# Side-chain swaps in a minibinder for a bacterial thioesterase domain

The target is a bacterial thioesterase domain-containing protein.

Target sequence: MPEFKFSIPMKVRIDDLNYGNHVGYQIYLVYFQQARIAYLAQFGFSEMNINGYGMIISEANCRYKQELFFGDDIIIECRVSELKSKLFIMDYRIMKAAKICALGFTANMCFDYSKKRAVSLPHDFIRLIQEFEGIENK

Starting binder sequence: SESLLELYEKYREAAMTDPQEKAEQKAELRQYLESRGPENAKKVEEQFKDMSARELQAQIQAGNEDAIEYFLRRYLS

Modelled complex:
């Protein structure tokens, strides 16, 4: 299994729960987003600013393994697993102690909001992520 | 004067809000790292180069300024 080098801890909040008193299925995507934001921020990027471009998500996936409950301490791991010309794939794993609670991915694109189109990933972004993740340049 | 941890936290926050402030905070981080000199760069390299990625991240999240310096020297673009 590829190594996750980056993670954030968090505690499940009361506002995360649905009527069934467990974390709502859509909230797992919010958890993925929290990890993605922190991942980008460690390099000085944000979802609104990757070398002057924003980003959009073209695909999101989550596979649910365990329910999460109020007060649970979880670790959200993420990584970039693929870099393409306009697209970078991020993988996510949510852990509670030694248990995998969710797995997923997002397909992310850099986006020029003024021209309303996807753009090629910035050169500096690609090089930095390749070095951090150990991804070979192709 | 501000600590490296405070400067890094400001930089990460500025990344989300204001491109001009981000550039200013980045420049301040670079100046801080340069003022530490090549001997300190060698010290943190030797201390962290063989540390696992998971352990390094834990040290950064705990606010270990030498770990933050090691990370920034490799990844501050």
């Amino acid at each position: 299994m590829p190594e996750f080098k980056f993670s954030i801890p968090m505690k499940v909040r009361i506002d995360d729960l649905n009527y069934g008193n467990h974390v709502g299925y859509q909230i797992y995507l919010v958890y993925f987003q929290q990890a993605r934001i922190a991942y980008l921020a460690q390099f000085g990027f944000s979802e609104m600013n990757i070398n002057g471009y924003g980003m959009i998500i073209s695909e999101a996936n989550c596979r649910y393994k365990q329910e999460l409950f109020f007060g649970d301490d979880i670790i959200i791991e993420c990584r970039v697993s693929e870099l393409k010309s306009k697209l970078f794939i991020m993988d996510y794993r949510i852990m509670k102690a030694a248990k995998i609670c969710a797995l997923g991915f997002t397909a992310n694109m850099c986006f020029d909001y003024s021209k309303k189109r996807a753009v090629s990933l910035p050169h500096d972004f690609i090089r930095l992520i390749q070095e951090f993740e150990g991804i070979e340049n192709k | 004067s501000e600590s490296l941890l405070e400067l890094y936290e400001k930089y990460r926050e500025a990344a989300m809000t204001d491109p001009q402030e981000k550039a200013e905070q980045k420049a301040e981080l670079r100046q801080y790292l340069e003022s530490r000199g090549p001997e300190n760069a060698k010290k943190v390299e030797e201390q962290f180069k063989d540390m696992s990625a998971r352990e390094l991240q834990a040290q950064i999240q705990a606010g270990n300024e030498d770990a933050i310096e090691y990370f920034l020297r490799r990844y501050l673009s």

All structures and binding effects here are computed estimates that no experiment has tested.

## Round 1: A53L

The starting design is our first baseline, and its A53, in helix 4, rests against the target's K5. True or false: with A53L, the binder no longer binds as well?

True, it is predicted to bind less well. The variant has no reliable placement on the target, so its contacts cannot be read. Leucine may need more room than this spot offers.

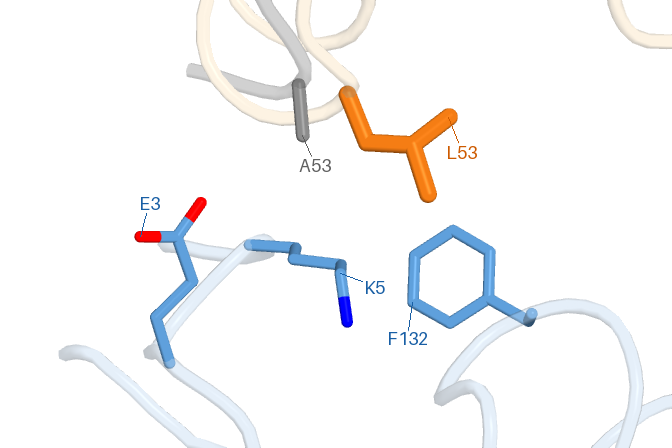
A53L near the target's E3, K5 and F132, with the old side chain in gray, the new one in orange and target residues in blue. Here and below, any dashes link polar atoms that lie close in one sampled model; the discussion ignores those that don't recur across predictions.

## Round 2: Q61Y

Further along helix 4, the binder's Q61 hydrogen-bonds to the backbone of the target's S7. True or false: compared with the baseline, Q61Y changes binding very little?

False; predicted binding deteriorates, and the binder's position becomes uncertain. S7 lies in a strand, whose backbone a flexible glutamine can probably meet more easily than a bulky ring can.

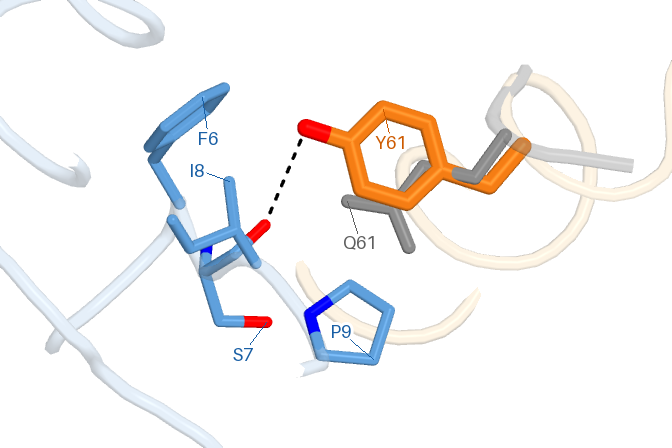
Q61Y beside the target's F6, S7, I8 and P9.

## Round 3: Y8F

The binder's Y8, in helix 1, hydrogen-bonds to the backbone of the target's Q42. Would Y8F be preferred over the baseline?

No, the baseline is predicted to bind better, and the variant finds no convincing arrangement. Phenylalanine lacks only the hydroxyl, which suggests that this hydrogen bond helps secure the starting pose.

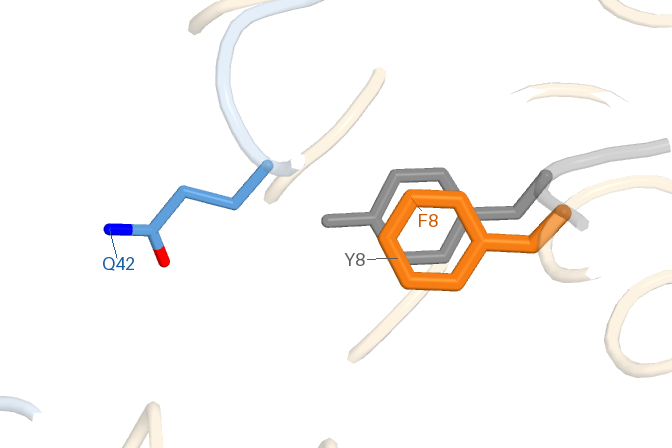
Y8F with the target's Q42.

## Round 4: K22F

In helix 2, the binder's K22 lies against the target's G44 and hydrogen-bonds to its backbone. Does K22F improve complementarity at the interface?

Yes, predicted binding improves greatly, and this variant becomes the baseline. F22 spreads across the target's A41, G44, F45 and S46, where a helix gives way to a loop. Glycine leaves its backbone exposed, so a flat, nonpolar ring plausibly covers this patch better than lysine does.

The pose also shifts. The binder's Y11 leaves G44 to lean on the target's A41 and hydrogen-bond to its backbone, while the binder's M16 reaches the target's Q34. The binder's R12 loses contact with A41, and its Y8 gives up the bond to Q42. Some of the gain may come from this rearrangement.

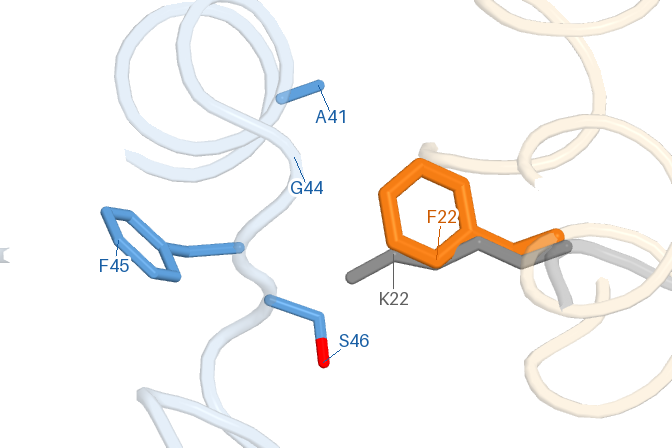
K22F against the target's A41, G44, F45 and S46, with the old binder laid onto the new pose.

## Round 5: R54W

The binder's R54, in helix 4, now forms a salt bridge with the target's E3. Should R54W go forward into affinity maturation?

No; it is predicted to undermine binding severely, and no dependable complex emerges. Tryptophan removes the charge and brings a large, rigid ring, which may be hard to accommodate beside this acidic loop residue.

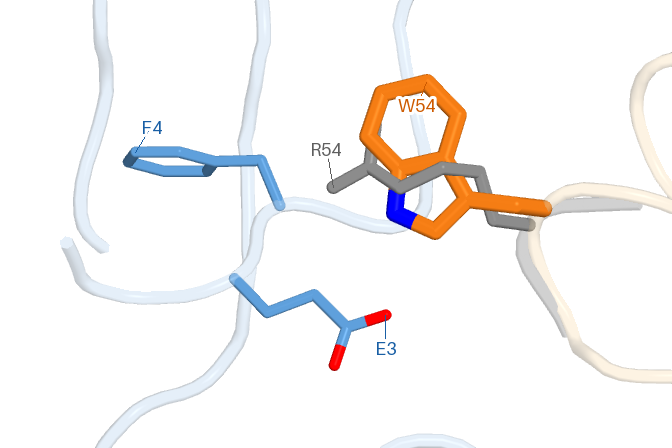
R54W near the target's E3 and F4, with the variant laid onto the earlier design's pose.

## Round 6: R54K

Lysine offers another positive charge in place of the binder's R54, the salt-bridge partner of the target's E3. Does R54K improve binding, or is it a liability?

It is a serious predicted liability on this baseline. K54 touches E3 but forms no salt bridge. Arginine's longer reach and broader charged tip may suit the geometry, though the lost bridge need not explain the whole drop.

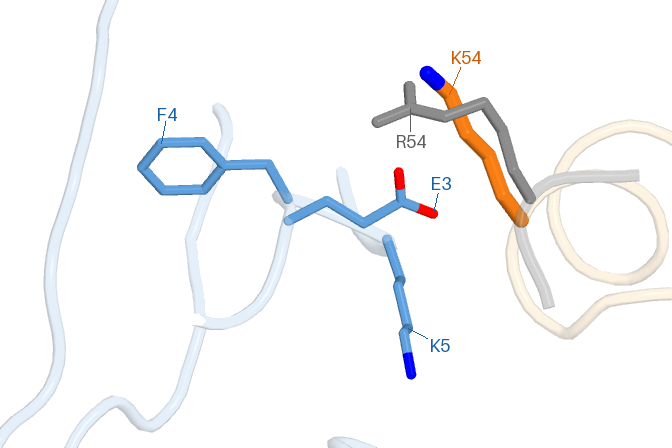
R54K beside the target's E3, F4 and K5.

## Round 7: F22Y

The binder's F22 covers the target's A41, G44, F45 and S46. True or false: with F22Y, the binder no longer binds as well as the baseline?

True, it is predicted to bind far less well. Y22 keeps A41, F45 and S46 and gains a hydrogen bond to the F45 backbone, but loses G44. Accommodating the hydroxyl may pull the ring out of its close fit. Both lysine and tyrosine make a hydrogen bond here, yet phenylalanine outperforms them without one.

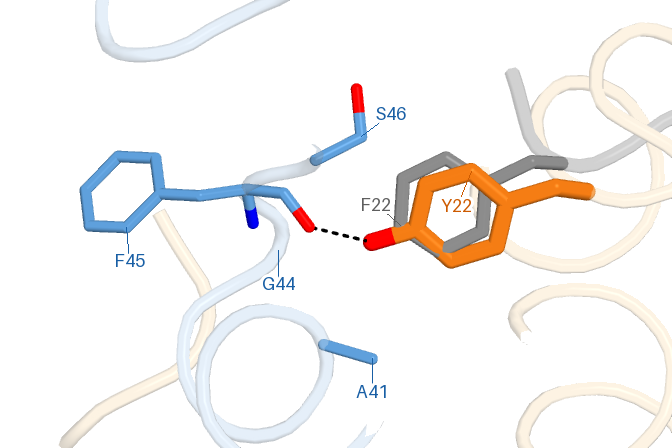
F22Y against the target's A41, G44, F45 and S46.

## Round 8: Q61H

The binder's Q61 still hydrogen-bonds to the backbone of the target's S7. True or false: compared with the baseline, Q61H changes binding very little?

False; modeled binding deteriorates sharply. H61 only grazes S7, and the hydrogen bond is gone. Histidine is polar, but like tyrosine it probably cannot put a bonding group where glutamine's amide sits.

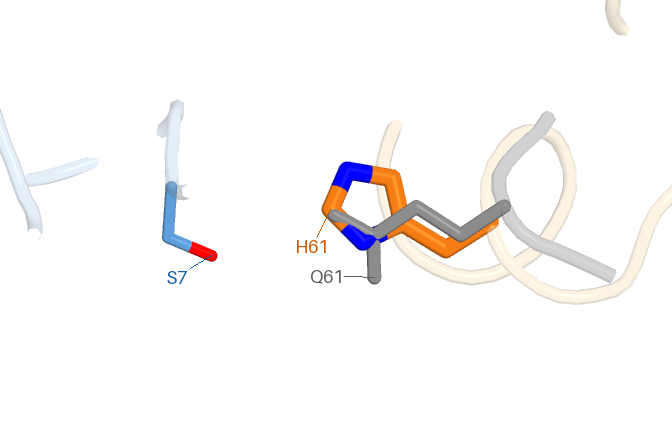
Q61H with the target's S7.

## Round 9: S77Q

The binder ends in a loop at S77, which touches the target's F45 and hydrogen-bonds to the backbone of the target's F43 through both its own backbone and its side chain. Would S77Q be preferred?

No, the baseline is expected to bind better. Q77 keeps the backbone bond and the F45 contact and reaches the target's L128. The binder's F71 and Y75 also gain contact with F43 and L128, respectively. The side-chain bond to F43 disappears, however, and the extra packing apparently does not compensate.

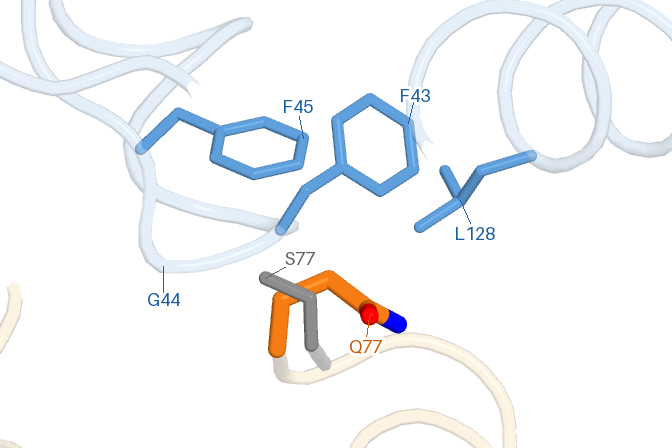
S77Q among the target's F43, G44, F45 and L128.

## Round 10: K26L

The binder's K26, in helix 2, rests on the target's G44 and hydrogen-bonds to its backbone. Does K26L improve complementarity?

No, predicted binding worsens greatly, leaving the binder's placement unresolved. Leucine cannot donate a side-chain hydrogen bond. With F22 already supplying nonpolar cover, G44 may need a polar partner at this position.

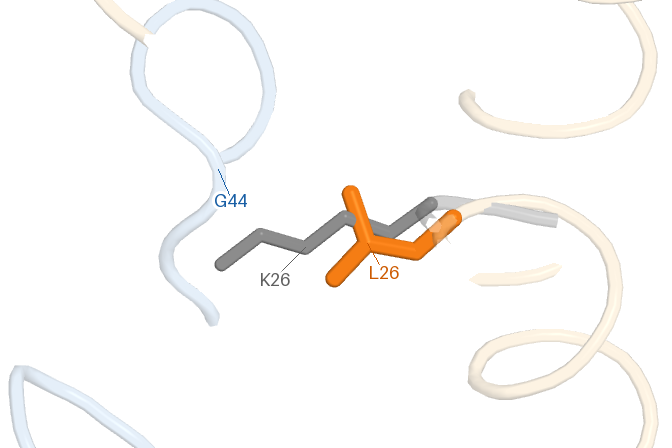
K26L near the target's G44, with the variant laid onto the earlier design's pose.

## Round 11: Q57K

In helix 4, the binder's Q57 hydrogen-bonds to the target's Q42. Should Q57K go forward into affinity maturation?

No; it is expected to undermine binding badly, and the model yields no trustworthy complex. An amide can both donate and accept hydrogen bonds, whereas lysine only donates and adds a charge. Either difference could spoil the pairing with Q42.

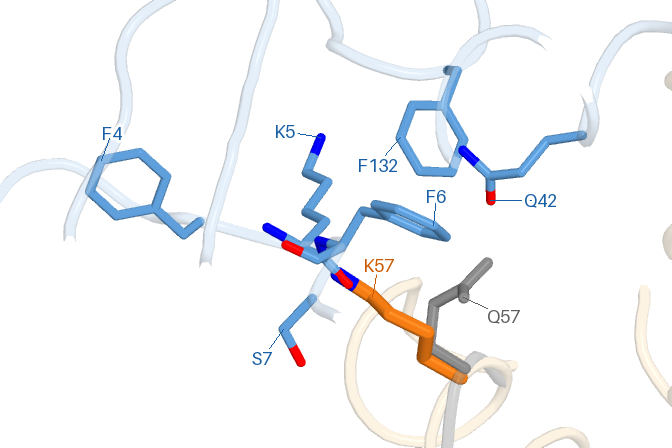
Q57K near the target's F4, K5, F6, S7, Q42 and F132, with the variant laid onto the earlier design's pose.

## Round 12: E34K

The binder's E34, in helix 2, has no lasting contact with the target. Does reversing its charge with E34K improve binding, or is it a liability?

Neither; it is predicted to be about neutral, and the baseline stays. K34 also makes no lasting contact. Elsewhere, the bridge from the binder's R54 to the target's E3 drops out, a hint that it is not essential.

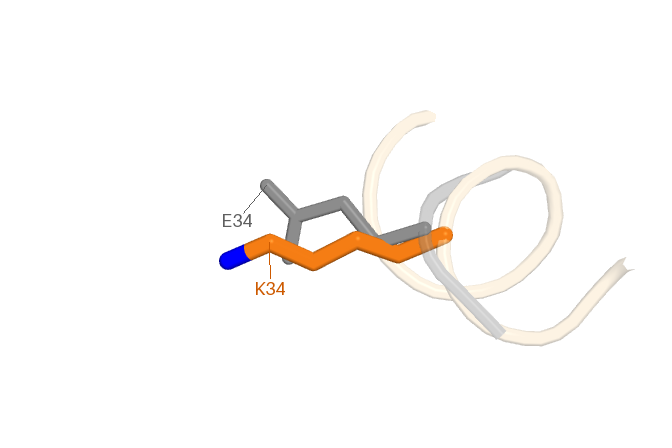
E34K, with no target residue close enough to be drawn.

## Round 13: A23E

The binder's A23, next to F22 in helix 2, also has no lasting contact with the target. True or false: with A23E, the binder no longer binds as well as the baseline?

False; it is predicted to bind better, and this variant becomes the baseline. E23 hydrogen-bonds to N49 in the target's loop. Glutamate probably spans a gap that alanine cannot, offering an acceptor to the asparagine amide.

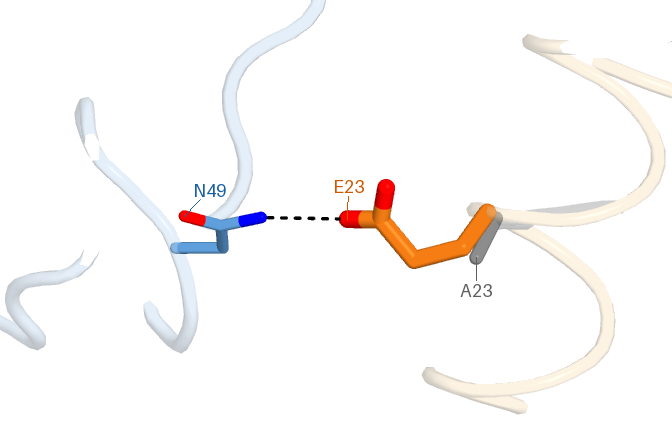
A23E with the target's N49.

## Round 14: S77Q with E23 present

In this baseline, the binder's S77 touches the target's F45 and bonds to the target's F43 only from backbone to backbone. True or false: S77Q changes binding very little?

True, predicted binding is about the same, so S77 stays. Q77 retains both contacts and adds the target's L128. Unlike in round 9, serine has no side-chain bond to lose, which may explain the different result.

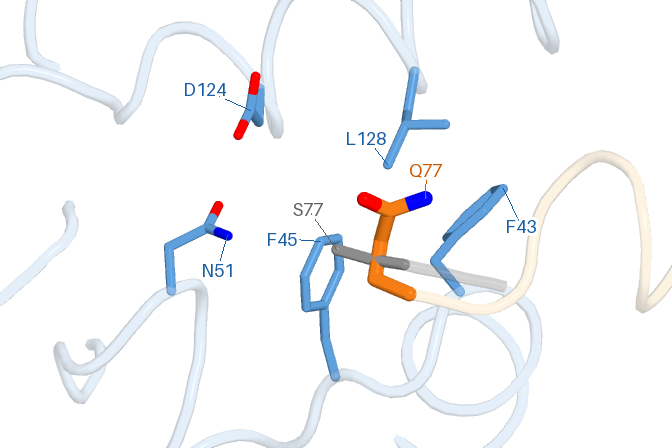
S77Q near the target's F43, F45, N51, D124 and L128.

## Round 15: R54K with E23 present

The binder's R54 forms its salt bridge with the target's E3 in this baseline too. Would R54K be preferred?

No; neither is predicted to bind better, so R54 stays. K54 makes no persistent target contact, yet the large penalty of round 6 is absent. E23 may make the complex more tolerant, but the contacts do not settle why.

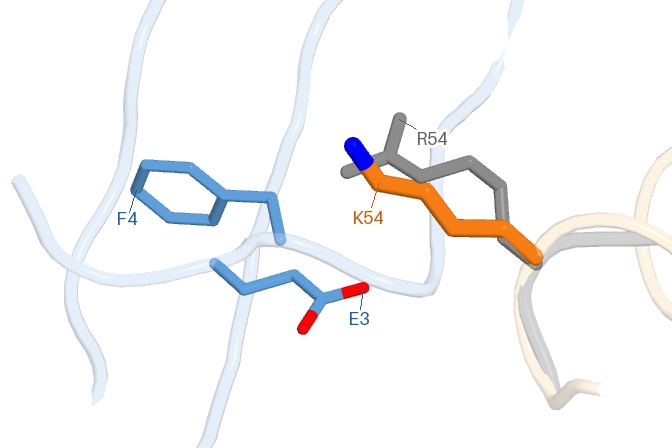
R54K near the target's E3 and F4.

## Round 16: Y75L

The binder's Y75, in helix 5, nestles against the target's F43, E131 and F132. Does Y75L improve complementarity?

No, computed binding worsens greatly, and the variant cannot be placed with confidence. Leucine is hydrophobic but smaller, and probably cannot replace a broad ring against these phenylalanines.

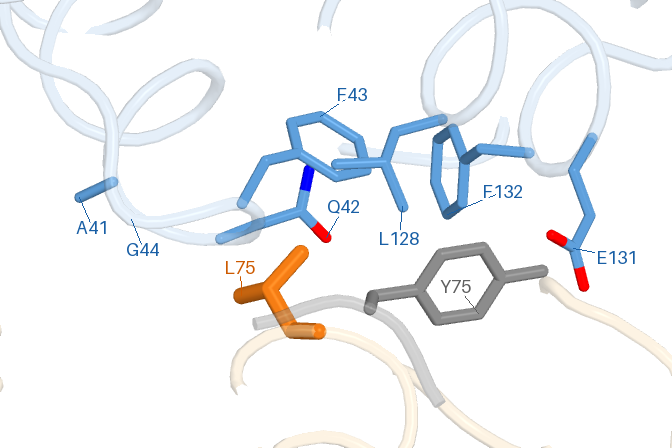
Y75L near the target's A41, Q42, F43, G44, L128, E131 and F132, with the variant laid onto the earlier design's pose.

## The resulting design

The best design overall carries K22F and A23E. It has a confidently modeled interface and is predicted to bind far better than the start.

Final binder sequence: SESLLELYEKYREAAMTDPQEFEEQKAELRQYLESRGPENAKKVEEQFKDMSARELQAQIQAGNEDAIEYFLRRYLS

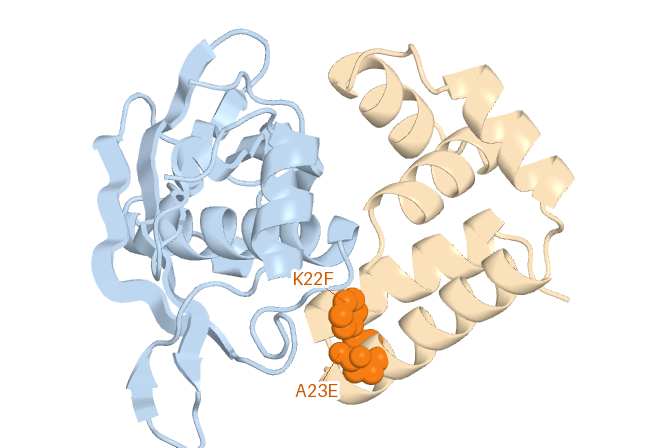
The final complex, with the target in pale blue, the binder in pale orange and the side chains that differ from the start as orange spheres.

## What does this target want from a binder?

The predictions favor phenylalanine at binder position 22, over the target's A41 and G44 to S46. Beside it, they favor glutamate at 23 to meet the target's N49 and lysine at 26 to bond with the G44 backbone. They also favor an aromatic ring at binder position 75, against the target's F43 and F132.

Along binder helix 4, the preference is for a small residue at 53 and glutamines at 57 and 61, facing the target's Q42 and S7. The binder's Y11, M16, F71 and R74 also take part, the last in a salt bridge with the target's E131, but no swap tests them.

The predictions argue against tyrosine at binder position 22, leucine at 26, 53 or 75, tryptophan at 54, lysine at 57 and rings at 61. Keeping the binder's R54 and S77 is the safer choice, since lysine and glutamine there are at best neutral, and Y8 matters at least in the starting pose. Overall, they favor close-fitting rings and well-placed polar groups, with each swap judged in the design that will carry it.